# Editing a nanobody against a Vibrio GIY-YIG nuclease family protein

The target, a GIY-YIG nuclease family protein from Vibrio: MQLLDEEWKGWSEWYRLTEVDLRAIPTDVAGTYIIACNESLSRAHGADDQGVLDIGESGNLRGRIRAFKRCATGESKKGHMAGWRYFSLGYHEIHPFESLWVCYRICDDKDAAYREEGRLLRAYVEQHYELPPLNYKFNWSQSESKKEAV

The starting binder, a nanobody: DVQLVESGGGLVQPGGSLRLSCAASGFTVSDYTMGWFRQAPGKEREFIGAIIGGINFKYYAVSEKGRFTISRDNSKNTLYLQMNSLRPEDTAVYYCAANRKPRPSPDEDTYDYWGQGTLVTVSS

Predicted starting complex, target first:
């Protein structure tokens, strides 16, 4: 199963994190993103040959990707937990920052971005039986649909 | 100077498997988004899937349902399409294509270079 099969429509090109022009993303727009490396990753029950390190969302997509870059390079330990985990857990020694790529999708609002993140994380867990390496929290957006019934 | 040459097509029985190859010259396959397309007689050319240049991220058309796998051998500058559980409706000319932009696209107009195609016939 592929994370972006039918949902690739509306996703950006893949950009190297060292080269992505964040000014192409409007300020204060919500969105979802994927951070991947250029190598296969070992997982508990096999391999992730797509190299997915982190799947995330934000109500401010531009700022969120910038925060990942700042934390992943060691410039900050605040603002992006997955970026800080990349640096502090030593992933940068195995998968150099120059080998990281980002792909993103602008969403209508924060709720839409949260649901899209949840869909992607669920698809990943269904295939690999765990979250991507830098994710630390699952997204329960399916459970949030019950919120509207109340 | 840029050339893509498909090979590995042929006649195969339903339920069989084939591996198609796409040998590239004049550029490095790992730098380009490499795609596979096919065209059945009397039909529009359709997207099968792609592998993104620079990383190993892959995209597939939903219609393939996990029967097809794209891979790349950078040491041989060659793209592959592994096709399993073949059906008569998979009969088509199969094309590889290259796109300089690092994105999957079902739109054939975004691909800069094309191979000549290789015929796959699935018949009893």
């Amino acid at each position: 199963m592929q994370l972006l099969d039918e949902e690739w429509k509306g996703w950006s090109e893949w950009y190297r994190l060292t080269e992505v022009d964040l000014r192409a993303i409007p300020t204060d727009v919500a969105g979802t993103y994927i951070i991947a490396c250029n190598e296969s990753l070992s997982r508990a029950h096999g391999a992730d040959d797509q190299g997915v390190l982190d799947i995330g969302e934000s109500g401010n997509l531009r700022g969120r990707i910038r925060a990942f870059k700042r934390c992943a390079t060691g410039e900050s330990k605040k603002g992006h937990m997955a970026g800080w985990r990349y640096f502090s857990l030593g992933y940068h020694e195995i998968h150099p920052f120059e080998s990281l790529w980002v792909c993103y999708r602008i969403c209508d609002d924060k709720d839409a971005a949260y649901r899209e993140e949840g869909r992607l994380l669920r698809a990943y867990v269904e295939q690999h039986y765990e979250l991507p390496p830098l994710n630390y929290k699952f997204n329960w957006s399916q459970s949030e649909s019950k919120k509207e019934a109340v | 100077d840029v050339q893509l040459v498909e090979s590995g097509g042929g006649l195969v029985q339903p339920g069989g498997s084939l591996r198609l190859s796409c040998a590239a010259s004049g550029f490095t396959v790992s730098d380009y988004t490499m795609g596979w397309f096919r065209q059945a007689p009397g039909k529009e050319r359709e997207f099968i899937g792609a592998i993104i240049g620079g990383i190993n991220f892959k995209y597939y058309a939903v219609s393939e349902k996990g029967r097809f796998t794209i891979s790349r051998d950078n040491s041989k500058n060659t793209l592959y399409l592994q096709m399993n559980s073949l059906r008569p409706e998979d009969t088509a000319v199969y094309y590889c294509a290259a796109n300089r932009k690092p994105r999957p696209s079902p739109d054939e107009d975004t691909y800069d270079y094309w191979g000549q195609g290789t015929l796959v016939t699935v018949s009893s």

The site centers on target W14, a loop residue that the binder's CDR2 and CDR3 both contact. Target L4, W8 and W101 add hydrophobic surface, while E13, D49 and Q50 offer polar partners. Numbering is sequential along each chain, with no antibody scheme.

All structures and binding changes here are computational predictions, not experimental observations. Each mutant is made from the working design, the best so far, and compared with it.

## G54A/F57L/R103Y

Binder G54 grazes target N38 and W101, F57 lies against target L3, L4, W14 and Q50, and R103 forms a salt bridge with target E13. What does G54A/F57L/R103Y do?

It is computed to be strongly unfavorable, and no reliable pose emerges. Losing the ring at 57 or the charge at 103 may be responsible.

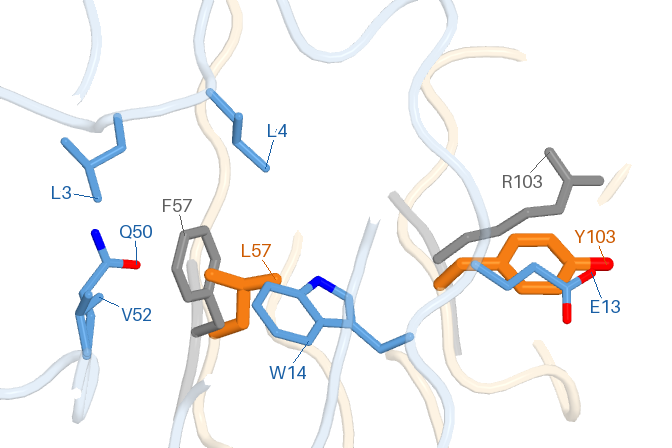
F57L/R103Y laid onto the earlier pose near target L3, L4, E13, W14 and Q50, with old side chains gray, new ones orange and target residues blue. Each close-up shows one of several predicted models, with close polar atoms joined by dashes; the discussion ignores those that don't recur across predictions.

## I52V/P102L

Binder I52 and P102 both touch target W14, and P102 also hydrogen-bonds to its backbone and meets target W101. How does I52V/P102L fare?

The pair is computed to be favorable and becomes the working design. V52 still touches W14. L102 keeps the backbone bond and the W101 contact, and adds a backbone hydrogen bond to target E13. Unlike proline, leucine has a backbone NH to donate, which may explain the gain.

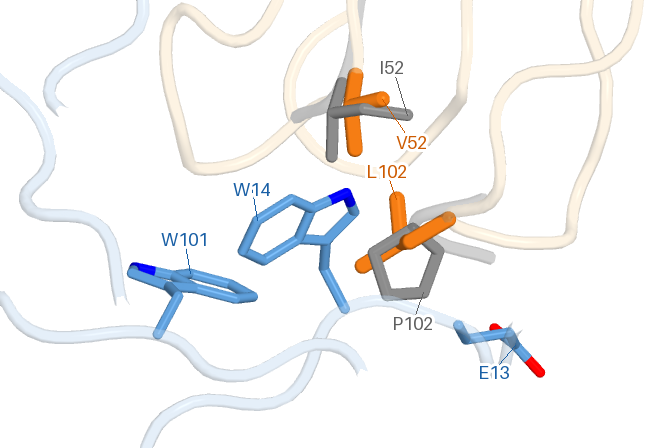
I52V/P102L beside target E13, W14 and W101.

## K58T/Y59W/K101Y

The binder's K58 backbone bonds to target Q50, Y59 contacts target L4 and hydrogen-bonds to W14, and K101 rests on target E13. What follows from K58T/Y59W/K101Y?

This mutant is computed to be highly unfavorable and cannot be placed with confidence. Removing positive charges near acidic target residues could hurt, as could the added bulk.

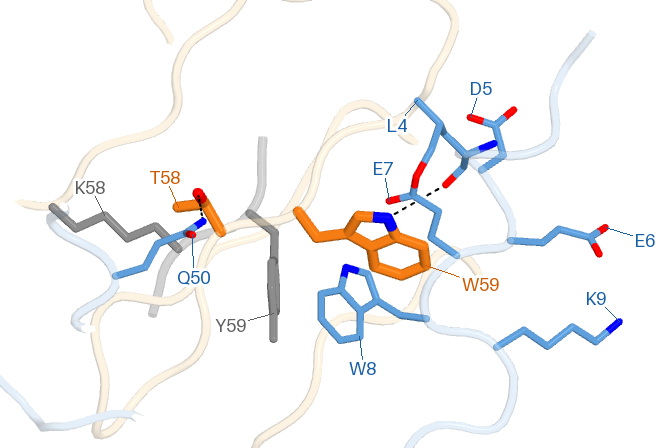
K58T/Y59W with target L4, W8, Q50 and neighbors.

## I55L/P104I

Binder I55 sits against target W14, N38 and W101, and P104 against target W8. Does I55L/P104I suit these surfaces?

The change is computed to be favorable, and both edits carry forward. L55 keeps the tryptophans and trades N38 for target A36, while I104 only brushes W8. Leucine branches farther from the backbone than isoleucine and may fit better at 55, though either edit could supply the gain.

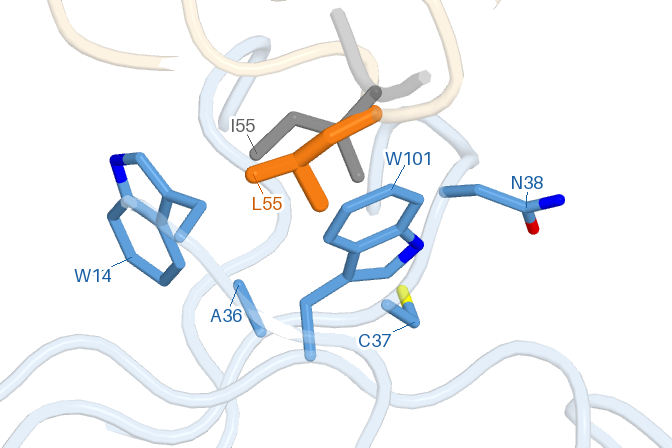
I55L among target W14, A36, C37, N38 and W101.

## L55I/F57Y/K58S

Binder L55 contacts target W14, A36 and W101, F57 covers target L3, L4, W14 and Q50, and the K58 backbone bonds to Q50. What comes of L55I/F57Y/K58S?

Together they are computed to be very unfavorable. I55 swaps A36 for target N38, Y57 adds a hydrogen bond to the L4 backbone, and S58 keeps the Q50 bond. These contacts do not explain so large a loss.

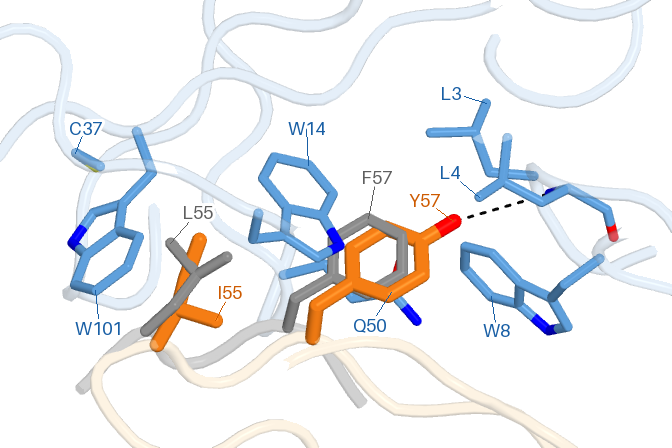
L55I/F57Y near target L3, L4, W14, Q50 and W101.

## T28A/P106M/D107S

Binder P106 leans on target W8, while T28 and D107 have no lasting target contact. What is the effect of T28A/P106M/D107S?

It is computed to be favorable, giving a new working design. M106 lies against target D5 and hydrogen-bonds to it through its own backbone, and S107 skims D5. Binder F57 shifts from target L3 and L4 to W8, I104 gains target W14, and L55 loses target A36. Freeing a backbone NH and removing an acid near D5 may both help.

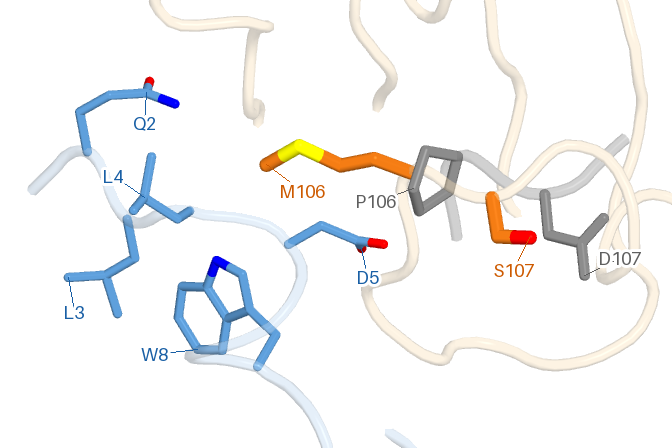
P106M/D107S beside target Q2, L3, L4, D5 and W8.

## L55I/I104F

Binder L55 now meets target W14, N38 and W101, and I104 spans target W8 and W14. How does L55I/I104F compare?

This pair is computed to be strongly unfavorable. I55 adds target A36, but F104 retains only W8. A rigid ring may be less able to reach both tryptophans, and isoleucine may fit poorly at 55.

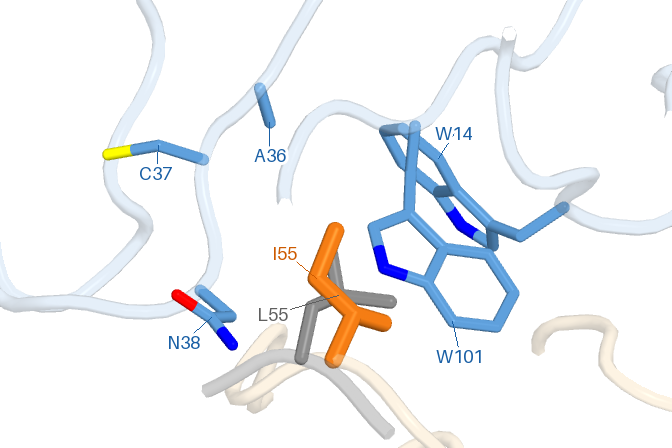
L55I with target W14, A36, C37, N38 and W101.

## Y59S/L102M/S105N

Binder Y59 and S105 lightly touch target Q50 and D5, respectively, while L102 bonds to target E13 and W14 and contacts W101. What happens with Y59S/L102M/S105N?

The result is computed to be highly unfavorable. M102 keeps those interactions, N105 still grazes D5, and new hydrogen bonds appear, including from S59 to the target L3 backbone. However, binder I104 loses target W8 and W14, and that hydrophobic packing may outweigh the additions.

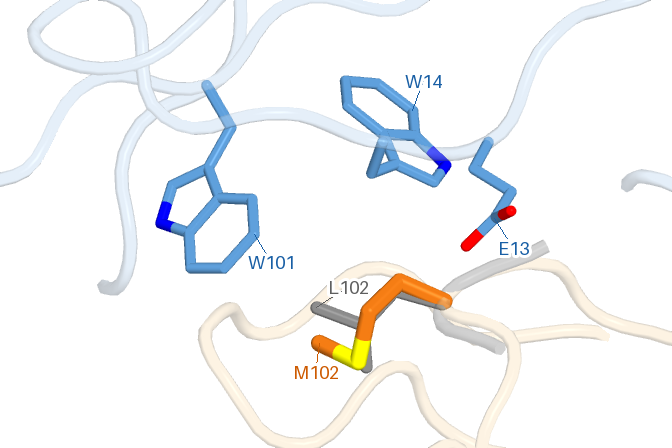
L102M beside target E13, W14 and W101.

## F57I/Y59T

Binder F57 rests on target W8, W14 and Q50, and Y59 just reaches Q50. How does the interface respond to F57I/Y59T?

Replacing both rings is computed to be very unfavorable. I57 keeps the same partners and T59 meets W8, yet binder I104 loses W14. Smaller, branched side chains may fill this region less well, despite contacts gained elsewhere.

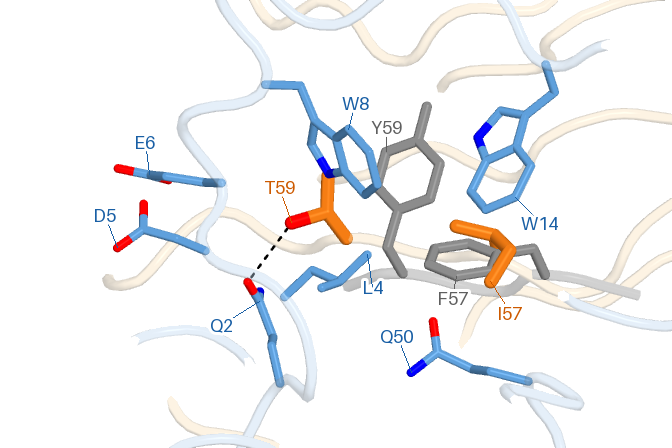
F57I/Y59T near target L4, W8, W14 and Q50.

## S105A/T110D

Binder S105 brushes target D5, and T110 has no persistent partner on the target. Where does S105A/T110D lead?

The mutant is computed to be favorable and becomes the working design. A105 still brushes D5, and binder V62 gains target L4. D110 puts a negative charge near D5, which would ordinarily repel it, so the contacts leave the gain largely unexplained.

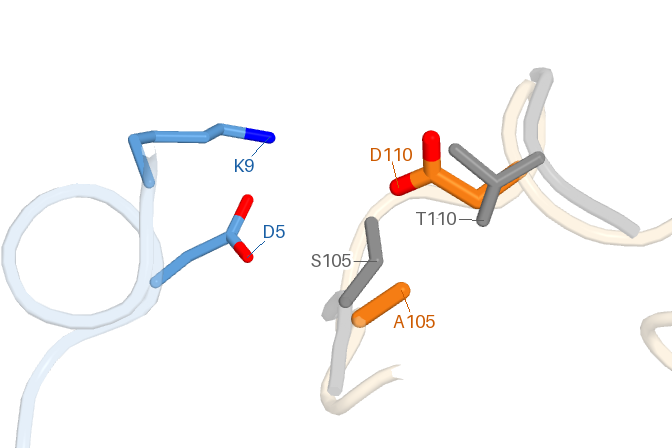
S105A/T110D with target D5 and K9.

## L102V/M106K

Binder L102 contacts target W101 alongside its backbone bonds, while M106 touches target L4 and D5 and bonds to D5. What does L102V/M106K change?

It is computed to be strongly unfavorable. V102 keeps the backbone bonds but loses W101. K106 still touches D5 but loses the hydrogen bond and L4, which binder V62 also leaves. A charge complementary to D5 apparently cannot make up for the lost nonpolar reach.

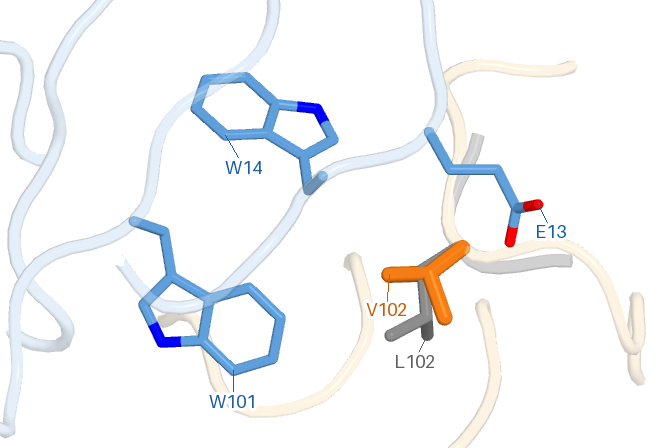
L102V near target E13, W14 and W101.

## L55Y/R103L

Binder L55 nestles among target W14, A36 and W101, and R103 lies along target E13. How does L55Y/R103L turn out?

Computed to be highly unfavorable, it yields no dependable pose. Tyrosine may crowd the space at 55, and leucine at 103 removes a positive charge beside acidic E13.

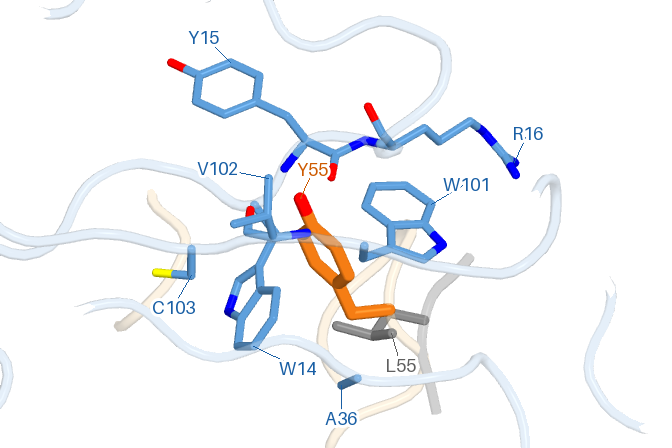
L55Y laid onto the earlier pose near target W14, Y15, R16, A36 and W101.

## L55I/K58T

Binder L55 has those same partners, while K58 touches target D49 and bonds through its backbone to D49 and Q50. What results from L55I/K58T?

The combination is computed to be very unfavorable. I55 adds target C37, but T58 loses D49, and binder M106 loses its bond to target D5. Both new residues branch close to the backbone, which may disturb how CDR2 sits.

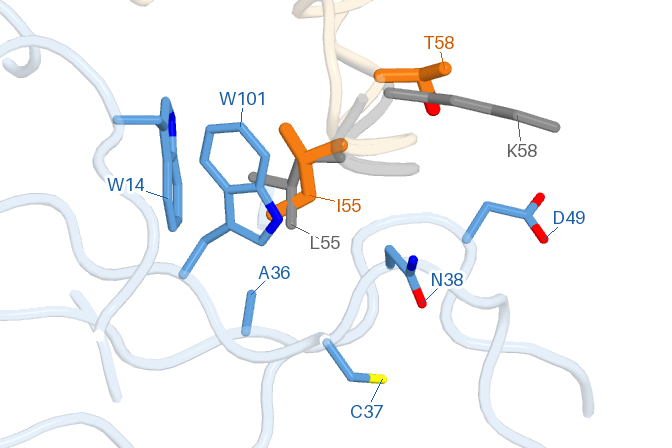
L55I/K58T with target W14, A36, C37, D49 and W101.

## V52I/M106S

Binder V52 touches target W14, and M106 lies across target L4 and D5. Does V52I/M106S help or hurt?

It is computed to be unfavorable, though less so than the earlier losses. I52 keeps W14, and S106 touches and hydrogen-bonds to D5 but misses L4. Serine may preserve methionine's polar role while lacking its hydrophobic reach.

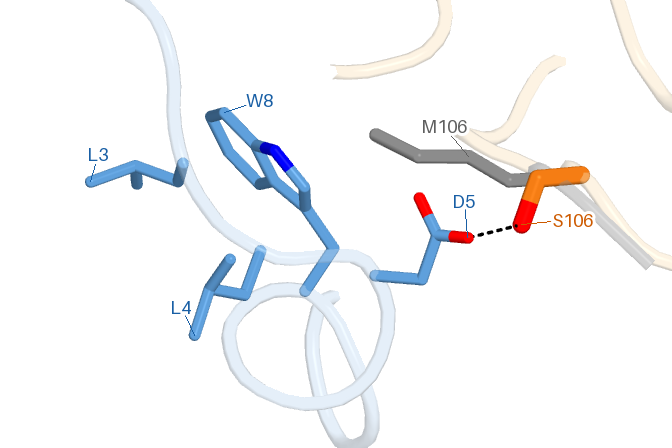
M106S beside target L3, L4, D5 and W8.

## F57M/I104Y

Binder F57 and I104 each contact target W8 and W14, and F57 also meets target Q50. What does F57M/I104Y bring?

These edits are computed to be strongly unfavorable. Y104 hydrogen-bonds to the target L3 backbone but loses W14, as does binder V52, and M57 loses W8. Thinner coverage of the tryptophans is the likely cost.

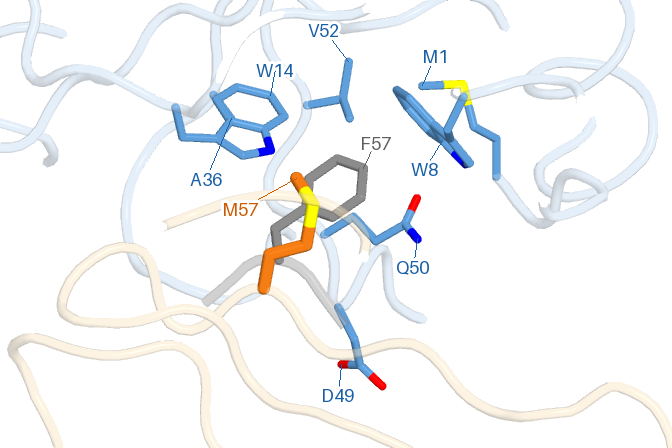
F57M near target M1, W8, W14, D49 and Q50.

## The resulting design and what the target wants

The best design carries T28A/I52V/I55L/P102L/P104I/S105A/P106M/D107S/T110D and is computed to be far more favorable than the start, with a confidently predicted interface.

Its sequence: DVQLVESGGGLVQPGGSLRLSCAASGFAVSDYTMGWFRQAPGKEREFIGAIVGGLNFKYYAVSEKGRFTISRDNSKNTLYLQMNSLRPEDTAVYYCAANRKLRIAMSEDDYDYWGQGTLVTVSS

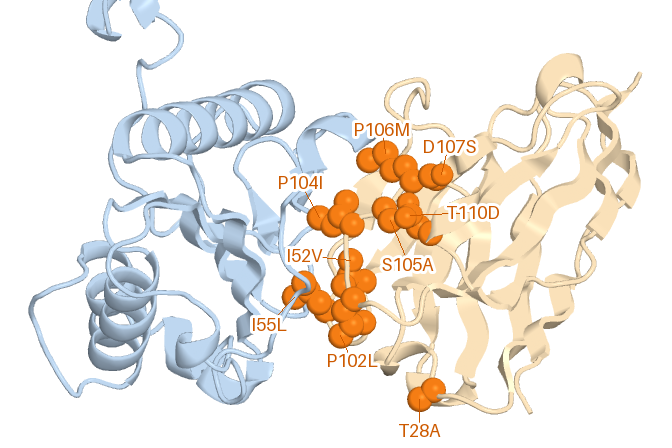
The whole final complex, with the target pale blue, the binder pale orange and side chains that differ from the start as orange spheres.

No edit is tested alone, so preferences at single positions are inferences. The predictions favor close hydrophobic coverage of target W8, W14 and W101. On the binder, that means valine at 52, leucine at 55 and 102, phenylalanine at 57 and isoleucine at 104, with a long nonpolar side chain at 106 reaching target L4.

Around this core, they favor backbone hydrogen bonds from binder K58 to target D49 and Q50, from L102 to target E13 and W14, and from M106 to target D5. They also favor keeping binder Y59, along with the positive K101 and R103 beside target E13.

They argue against proline at binder 102 and 106, isoleucine or tyrosine at 55, aromatic rings at 104, short polar residues at 58, and new hydrogen bonds that come at the expense of tryptophan packing.